Side-chain swaps in a minibinder against ribonuclease VapC

The starting design was a helical minibinder of 89 residues that sat with its fourth helix across the bacterial ribonuclease VapC. All structures and outcomes here were computed, and none has been tested experimentally.

Target sequence: MSPHHLRRTQRPNGRPLTLIVLDTNVVSYIFNNDSRARFYTEHLQGQRAFISFQTLEEIWNGAYRDSWGSRRKDDLTEYLEQYEVIWPDPDLVDSCARLRSERRAVGRELGIADAWIAATALMLNCPLATADRDFINIPGLRLIQAA

Starting binder: MSEEEEIIEEGLEALRKELIEQGVNSEELIEEIVEYARDALEEVAEEYGLSPAELMKDIIEYKRKYPQHRGFAGFIFLLFRIARRKKEQ

A model of the two together, with the target as the first chain:
Amino acid sequence: MSPHHLRRTQRPNGRPLTLIVLDTNVVSYIFNNDSRARFYTEHLQGQRAFISFQTLEEIWNGAYRDSWGSRRKDDLTEYLEQYEVIWPDPDLVDSCARLRSERRAVGRELGIADAWIAATALMLNCPLATADRDFINIPGLRLIQAA
Amino acid sequence: MSEEEEIIEEGLEALRKELIEQGVNSEELIEEIVEYARDALEEVAEEYGLSPAELMKDIIEYKRKYPQHRGFAGFIFLLFRIARRKKEQ
């Protein structure tokens, strides 16, 4: 499978650019063929899917914590190649820090991992696909969630 | 080719080289990614009321300072980051 599986449906010639960020739980559902994955994969058709660097850490942490064998880890490596990864820089750091501070100030504290992921979707001005309800009511953040 | 077009092509050529360095070995796929990036540049610039060439110039400069933003993901990230910053000024 090519590491740069690119779709051609997002041309500026009268077609909107479509992007989506996947939260860690959605990435995991899809890899594990979880019954919850179907809702999200239906929304991925025609989309360029991105993940935060933080999602990579969380996914691999899970694999190591659960002592995955080498074949399953190789499969995970291959699977993750289809996603475009967003790495941090000082502006993303600042966005993440501001988001966490603002959420704490209104009594809706966001964990650091979720803050990185939300900041990434906000920076790209695109929806976040997630099963996590902690992202609800973040200003400017659009969500794709199963009920 | 105008000065503006030269700047845009410089940035897209840099992206092409980065894709090759990242191991993309299909010229067809590389050109599809590069054309997608060109289209995204023009669409984001129009949406934010900016010049595509000025936006690309800033992308080129930023990548020099922060080389972790390479390839397609880096290009898209910088595109939106820079466009948003310019609109807020």
């Amino acid at each position: 499978m090519s590491p740069h599986h690119l779709r051609r449906t997002q041309r500026p010639n009268g077609r909107p650019l479509t992007l989506i960020v996947l939260d860690t739980n959605v990435v995991s559902y899809i890899f594990n063929n979880d019954s919850r994955a179907r809702f999200y994969t239906e929304h991925l058709q025609g989309q360029r899917a991105f993940i935060s660097f933080q999602t990579l850490e969380e996914i691999w942490n899970g694999a190591y914590r659960d002592s995955w064998g080498s074949r399953r880890k190789d499969d995970l490596t291959e699977y993750l190649e289809q996603y475009e990864v967003i790495w941090p820089d000082p502006d993303l750091v600042d966005s993440c820090a501001r988001l966490r501070s603002e959420r704490r100030a209104v009594g809706r504290e966001l964990g650091i991992a979720d803050a990185w992921i939300a900041a990434t979707a906000l920076m790209l001005n695109c929806p976040l696909a997630t099963a996590d309800r902690d992202f609800i009511n973040i200003p400017g953040l659009r969500l794709i969630q199963a009920a | 080719m105008s000065e503006e077009e030269e700047i845009i092509e410089e940035g897209l050529e840099a992206l092409r080289k980065e894709l090759i360095e990242q191991g993309v070995n299909s010229e067809e796929l590389i050109e599809e990614i590069v054309e997608y990036a060109r289209d995204a540049l023009e669409e984001v610039a129009e949406e934010y009321g900016l010049s595509p060439a000025e936006l690309m110039k800033d992308i080129i400069e930023y990548k020099r300072k922060y080389p972790q933003h390479r390839g397609f993901a880096g290009f898209i990230f910088l595109l939106f980051r820079i466009a948003r910053r310019k609109k807020e000024q």

Along that helix, the binder's Phe72, Ile76, Phe77 and Phe80 covered a largely nonpolar surface that included target Leu19, Phe50, Ile86, Leu92, Met123 and Leu124. Binder Tyr62, His69, Arg81 and Arg85 met an acidic patch formed by target Asp89 and Asp91, while the second helix lay against the target loop containing Leu17. Each step made one swap in the best design so far and was judged against that design.

Step 1 was D39E, in the binder's second helix, where Asp39 had formed a salt bridge with target Arg11. The swap was predicted to be neutral, so Asp39 stayed. The variant could not be placed reliably on the target, which left its contacts unknown, though keeping the negative charge may explain the similar result.

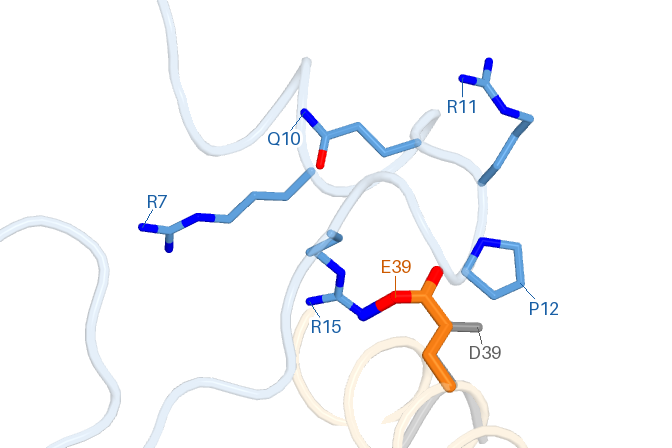
D39E near target Arg11 and Arg15, with the old side chain in gray, the new one in orange and target residues in blue. Only one of the repeated predictions is pictured each time, with dashes for its possible hydrogen bonds; the text counts only contacts that most of the models share.

Step 2 tried R81Y in the fourth helix. Binder Arg81 had paired with target Asp91 and rested against Met123. This change was expected to reduce affinity and was dropped. No dependable binding geometry emerged, but removing a positive charge beside an acidic patch was a plausible cause.

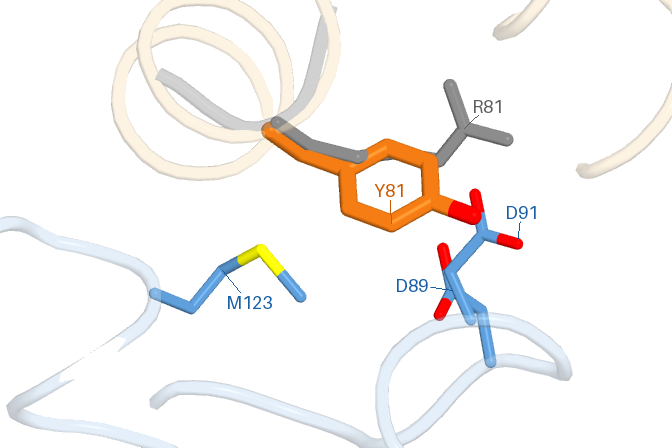
R81Y, with the variant overlaid on the earlier design's pose, beside target Asp89, Asp91 and Met123.

In step 3, Y36E replaced a second-helix tyrosine that had leaned on target Leu17. It was predicted to be strongly beneficial, and the variant became the best design so far. Glu36 formed a salt bridge with target Arg48, and binder Ala73 picked up a contact with target Phe50. A complementary charge beside the nonpolar surface was probably worth more than the ring's contact with the loop.

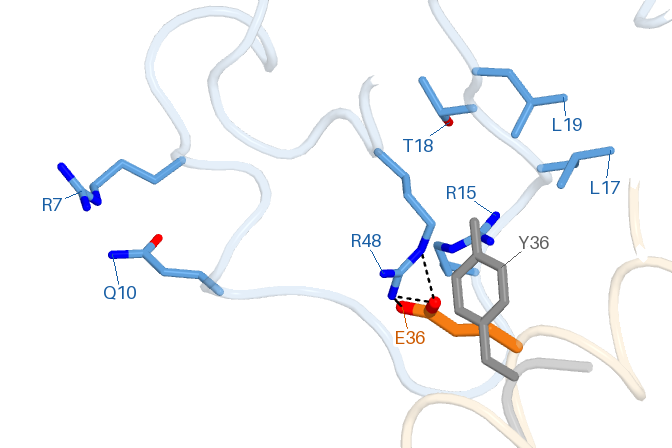
Y36E, with target residues including Arg15, Leu17, Leu19 and Arg48.

Step 4 applied R81Y to the design carrying Glu36, in which binder Arg81 made salt bridges to target Asp89 and Asp91 and touched Met123. Affinity was expected to fall sharply, and the arginine was retained. Tyr81 still reached Met123 and hydrogen-bonded to Asp91, but the salt bridges were gone. Binder Gln68, Phe77 and Phe80 also lost touch with target Trp87, Asp89 and Asn125, respectively. A neutral hydroxyl was apparently a poor substitute for a cation next to these carboxylates.

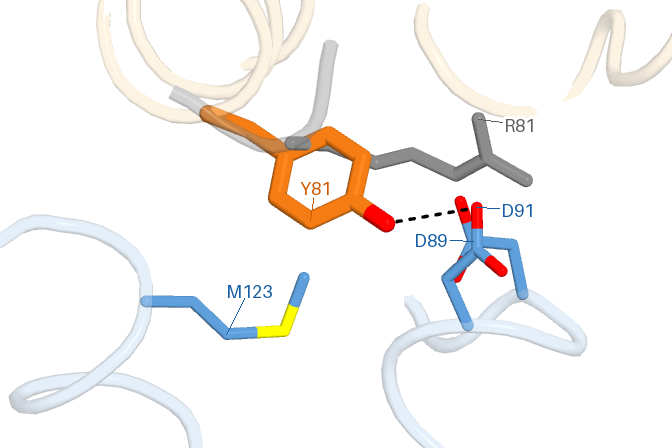
R81Y alongside target Asp89, Asp91 and Met123.

Step 5, F80W, enlarged a fourth-helix ring that had nestled among target Leu17, Leu19, Leu124 and Asn125. The swap was predicted to be highly deleterious and was discarded. Trp80 kept only Leu124 and Asn125. Nearby contacts rearranged too, with binder Ile76 moving from target Phe50 to Leu124 and binder Arg84 no longer resting on target Met123. The indole may have been too bulky to settle among the leucines without disturbing its neighbors.

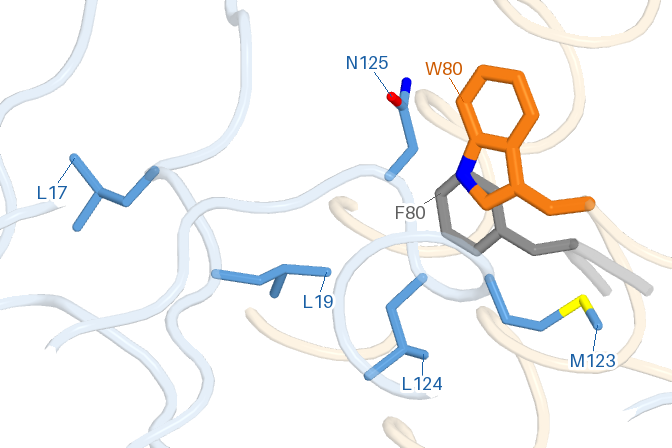
F80W among target Leu17, Leu19, Leu124 and Asn125.

Step 6 made F77K, one helical turn earlier, where binder Phe77 had contacted target Ile86, Asp89, Leu92 and Met123. Lysine was expected to reduce affinity greatly, so the phenylalanine remained. The modelled complex was too uncertain to read contacts from. Despite the nearby aspartate, this site was mostly hydrophobic, and burying a charge there would probably be costly.

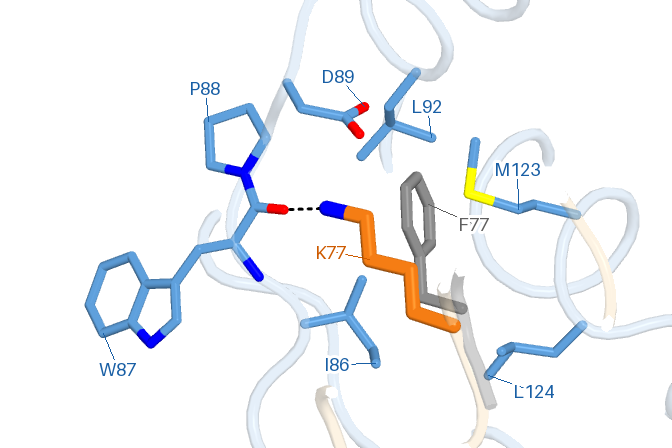
F77K, with target residues including Ile86, Asp89, Leu92 and Met123.

For step 7 the swap was R84Y. Binder Arg84 had hydrogen-bonded to the backbone of target Leu122 and Met123 while lying against the latter. The change was predicted to be deleterious and was not kept. Tyr84 found no lasting contact with the target. Arginine's flexible reach and hydrogen-bond donors likely suited the backbone carbonyls at the end of that target helix better than a rigid ring did.

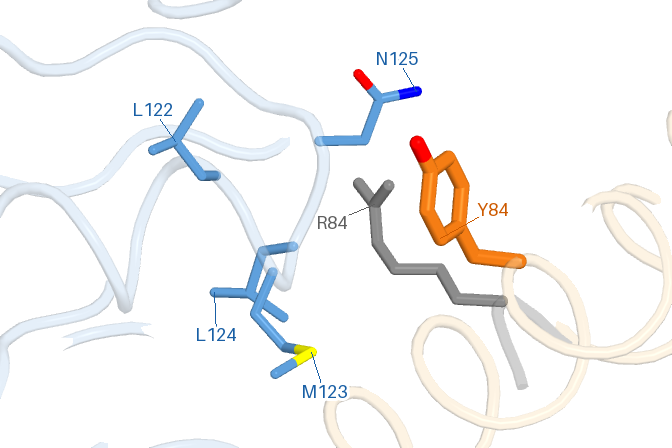
R84Y next to target Leu122, Met123, Leu124 and Asn125.

Step 8 introduced F72Q near the start of the fourth helix, where Phe72 had lain across target Arg48, Phe50 and Glu84. A large reduction in affinity was expected, and the swap was set aside. With no trustworthy placement for the variant, the reason remained a guess, but a flexible amide may have covered these strand residues less well than a flat ring.

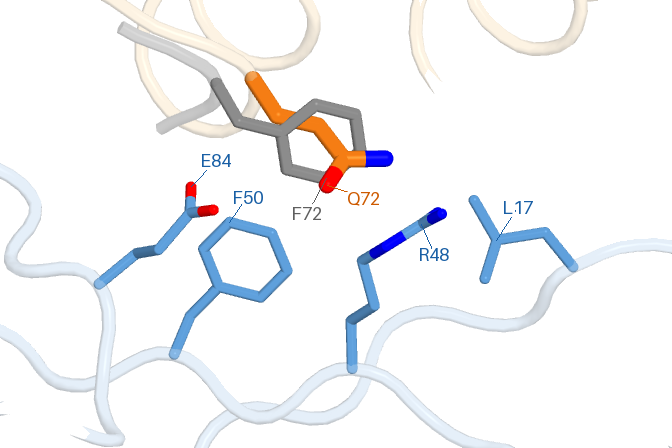
F72Q with target Leu17, Arg48, Phe50 and Glu84.

Step 9, F77S, returned to the binder ring that sat against target Ile86, Asp89, Leu92 and Met123. Serine was predicted to be severely deleterious, and Phe77 again stayed. Ser77 only grazed target Ile86, Met123 and Leu124. Together with the lysine result, this suggested that the site needed nonpolar bulk, which neither a small polar group nor a long charged one supplied.

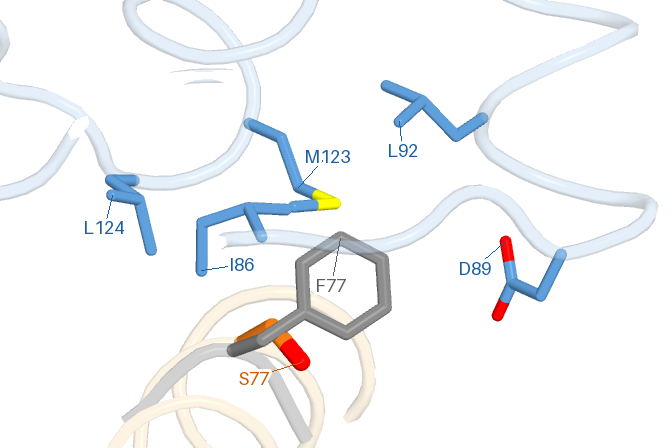
F77S amid target Ile86, Leu92, Met123 and Leu124.

In step 10, F80L put a smaller, aliphatic side chain in place of the binder ring touching target Leu17, Leu19, Leu124 and Asn125. It was expected to reduce affinity and went no further. Leu80 reached only Leu124. Binder Ile76 gained a contact with target Leu17, while binder Arg84 lost its packing against target Met123. With leucine apparently too small and tryptophan too large, the position seemed to depend on shape as well as hydrophobicity.

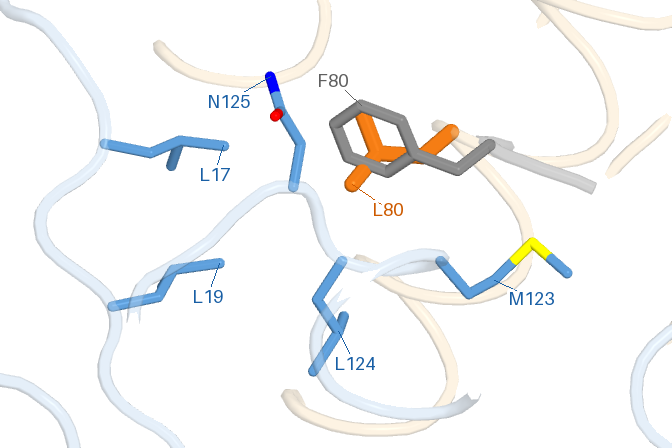
F80L among target Leu17, Leu19, Leu124 and Asn125.

Step 11 tested H69V in the loop leading into the fourth helix. Binder His69 had lain against target Asp89 and hydrogen-bonded to it. The prediction was strongly deleterious, so histidine was kept. How this variant would sit was unclear, but valine's short, branched side chain could not make that hydrogen bond and probably offered less surface to the target.

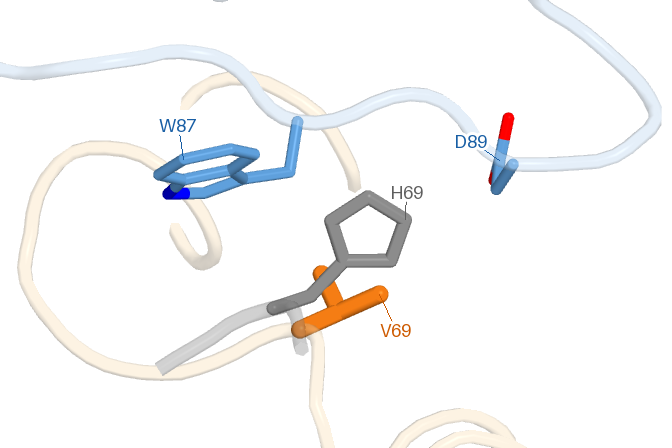
H69V beside target Trp87 and Asp89.

Step 12 was R85Y, near the binder's C-terminus, where Arg85 had formed a salt bridge with target Asp91. Affinity was expected to stay essentially unchanged, and the swap was not adopted. Tyr85 made no persistent contact with the target. The lost bridge may have mattered little because binder Arg81 already engaged the same aspartate.

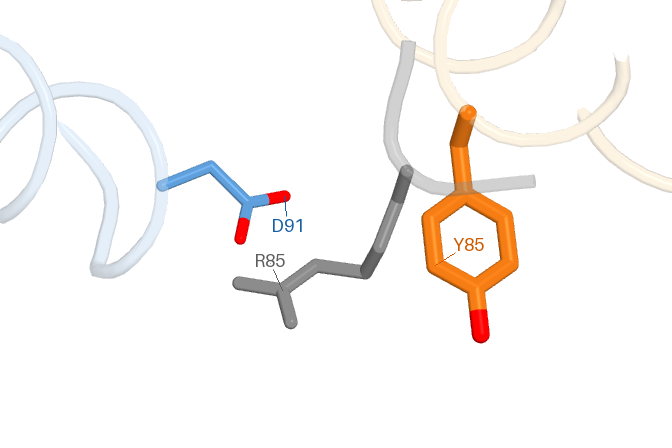
R85Y beside target Asp91.

Step 13, R81K, changed the binder arginine that paired with target Asp89 and Asp91 and touched Met123. It was expected to enhance affinity, and Lys81 joined Glu36 in the best design so far. Lysine kept the same salt bridges and packing, so the contacts did not explain the gain. Set beside the tyrosine results, it did support a preference for positive charge here.

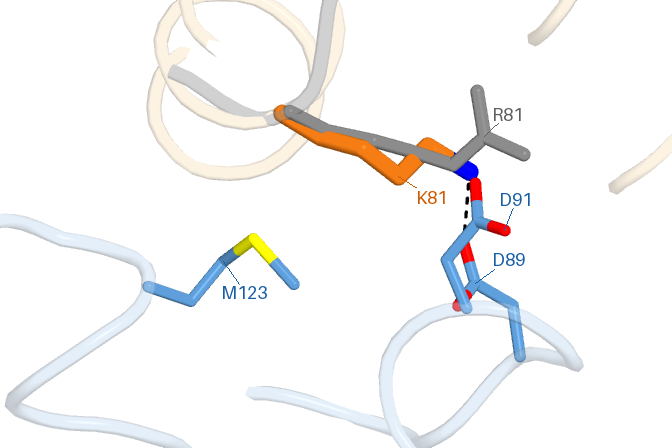
R81K alongside target Asp89, Asp91 and Met123.

Step 14 made H69F, replacing the binder histidine that hydrogen-bonded to target Asp89. This was predicted to be deleterious and was left out. Phe69 lay against target Trp87 and Asp89 without the hydrogen bond. Elsewhere, binder Tyr62 gained a hydrogen bond to Asp89, and the backbone of binder Ala73 lost one to target Glu84. As with valine, the likeliest problem was the lack of a donor at position 69, which extra packing did not seem to offset.

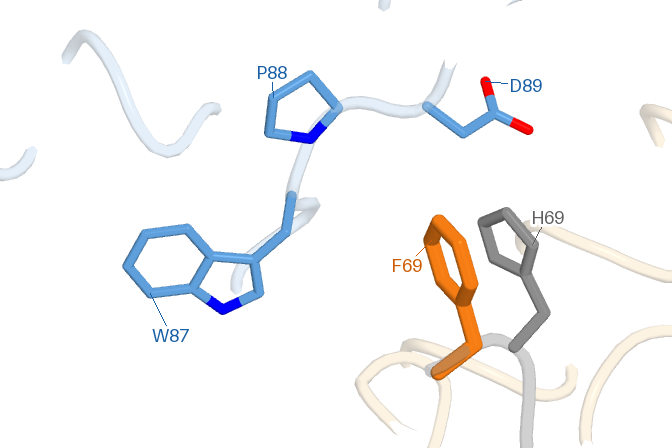
H69F with target Trp87, Pro88 and Asp89.

In step 15, F72L exchanged the binder ring spanning target Arg48, Phe50 and Glu84 for a branched hydrophobic group. The swap was expected to reduce affinity substantially and was rejected. Leu72 held only Phe50, and the binder shifted on the target. Its Ile76 left Phe50 for target Leu17, Leu19 and Leu124, while its Phe80 and Lys81 lost target Leu19 and Met123, respectively. Hydrophobicity alone appeared insufficient to seat this end of the helix.

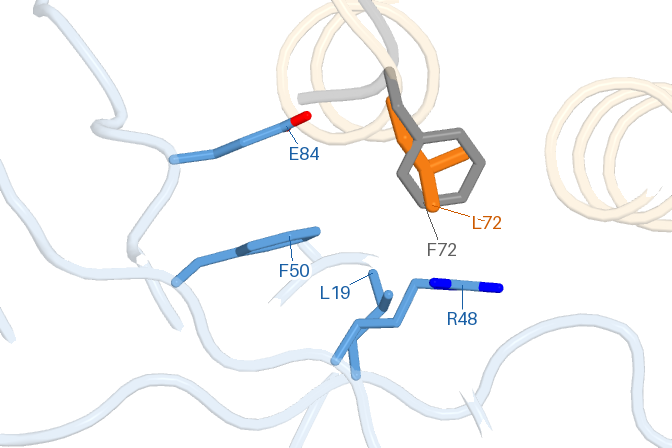
F72L with target Leu19, Arg48, Phe50 and Glu84.

Step 16 tried F72H on the same binder ring, which lay over target Arg48, Phe50 and Glu84. Histidine was predicted to be neutral, leaving Phe72 in place. His72 touched Glu84 and hydrogen-bonded to it, and binder Ile76 gained target Leu19. Since glutamine and leucine had both fared much worse, a flat aromatic ring was probably what mattered, with the new hydrogen bond perhaps making up for lost packing.

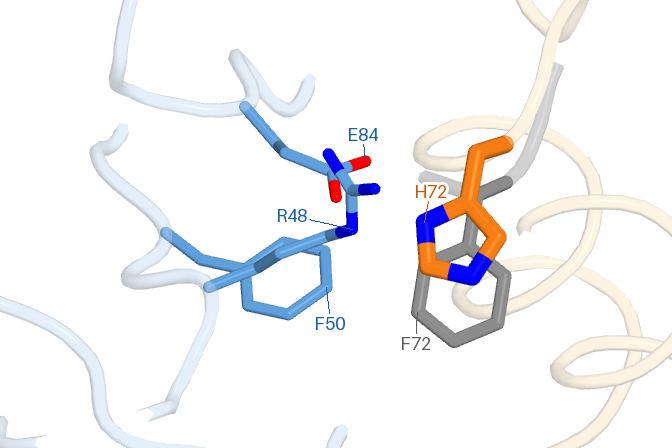
F72H beside target Arg48, Phe50 and Glu84.

Step 17 was Y62E, in the third helix. Binder Tyr62 had hydrogen-bonded to target Asp89 in the starting design but by now had no consistent partner on the target. The swap was predicted to be beneficial and was kept. Glu62 sat close to target Asp89 and Asp91, where like charges would ordinarily repel, so its contacts did not account for the improvement.

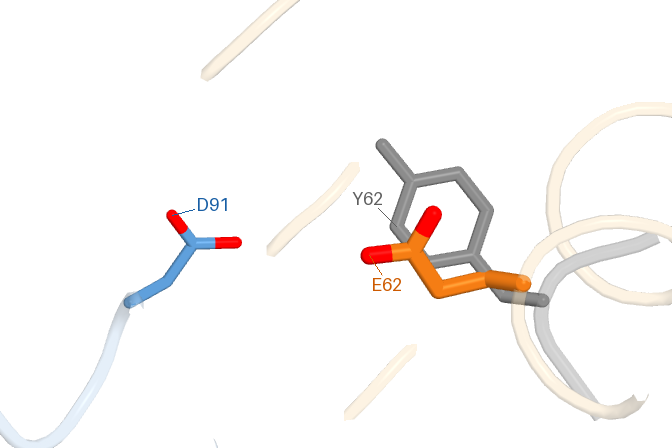
Y62E near target Asp91.

The best design overall carried Y36E, Y62E and R81K. Together these swaps were expected to enhance affinity greatly over the start, and the interface was modelled with confidence.

Final binder: MSEEEEIIEEGLEALRKELIEQGVNSEELIEEIVEEARDALEEVAEEYGLSPAELMKDIIEEKRKYPQHRGFAGFIFLLFKIARRKKEQ

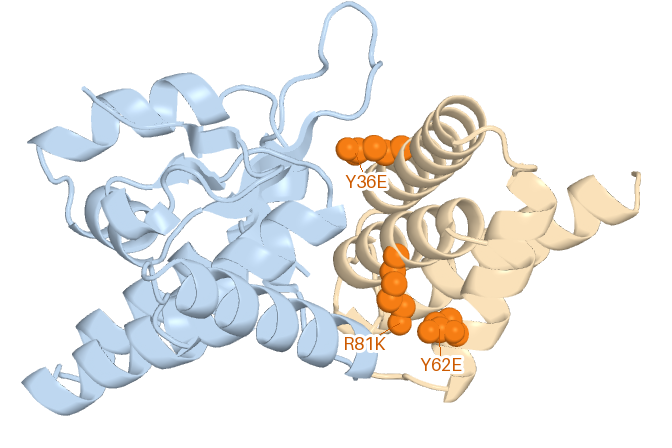
The whole final complex, with the target in pale blue, the binder in pale orange and the side chains changed by Y36E, Y62E and R81K as orange spheres.

For a binder to this face of VapC, the predictions favored an aromatic core on the fourth helix. That meant phenylalanine at binder position 77 against target Ile86, Leu92 and Met123, phenylalanine at 80 among target Leu17, Leu19 and Leu124, and a flat ring, either phenylalanine or histidine, at 72 near target Glu84. Around that core they favored glutamate at binder position 36 for target Arg48, histidine at 69 to hydrogen-bond with target Asp89, and arginine at 84 for the target backbone around Leu122. Position 81 did best with a cation facing target Asp89 and Asp91, with lysine ahead of arginine. Glutamate was also preferred over tyrosine at 62, for no evident structural reason, while positions 39 and 85 each tolerated the one swap tried.

The changes to avoid, according to the predictions, were a small polar or charged residue at binder position 77, a larger or smaller hydrophobic group at 80, loss of the ring at 72, a nonpolar side chain at 69, and tyrosine in place of the positive charge at 81 or 84.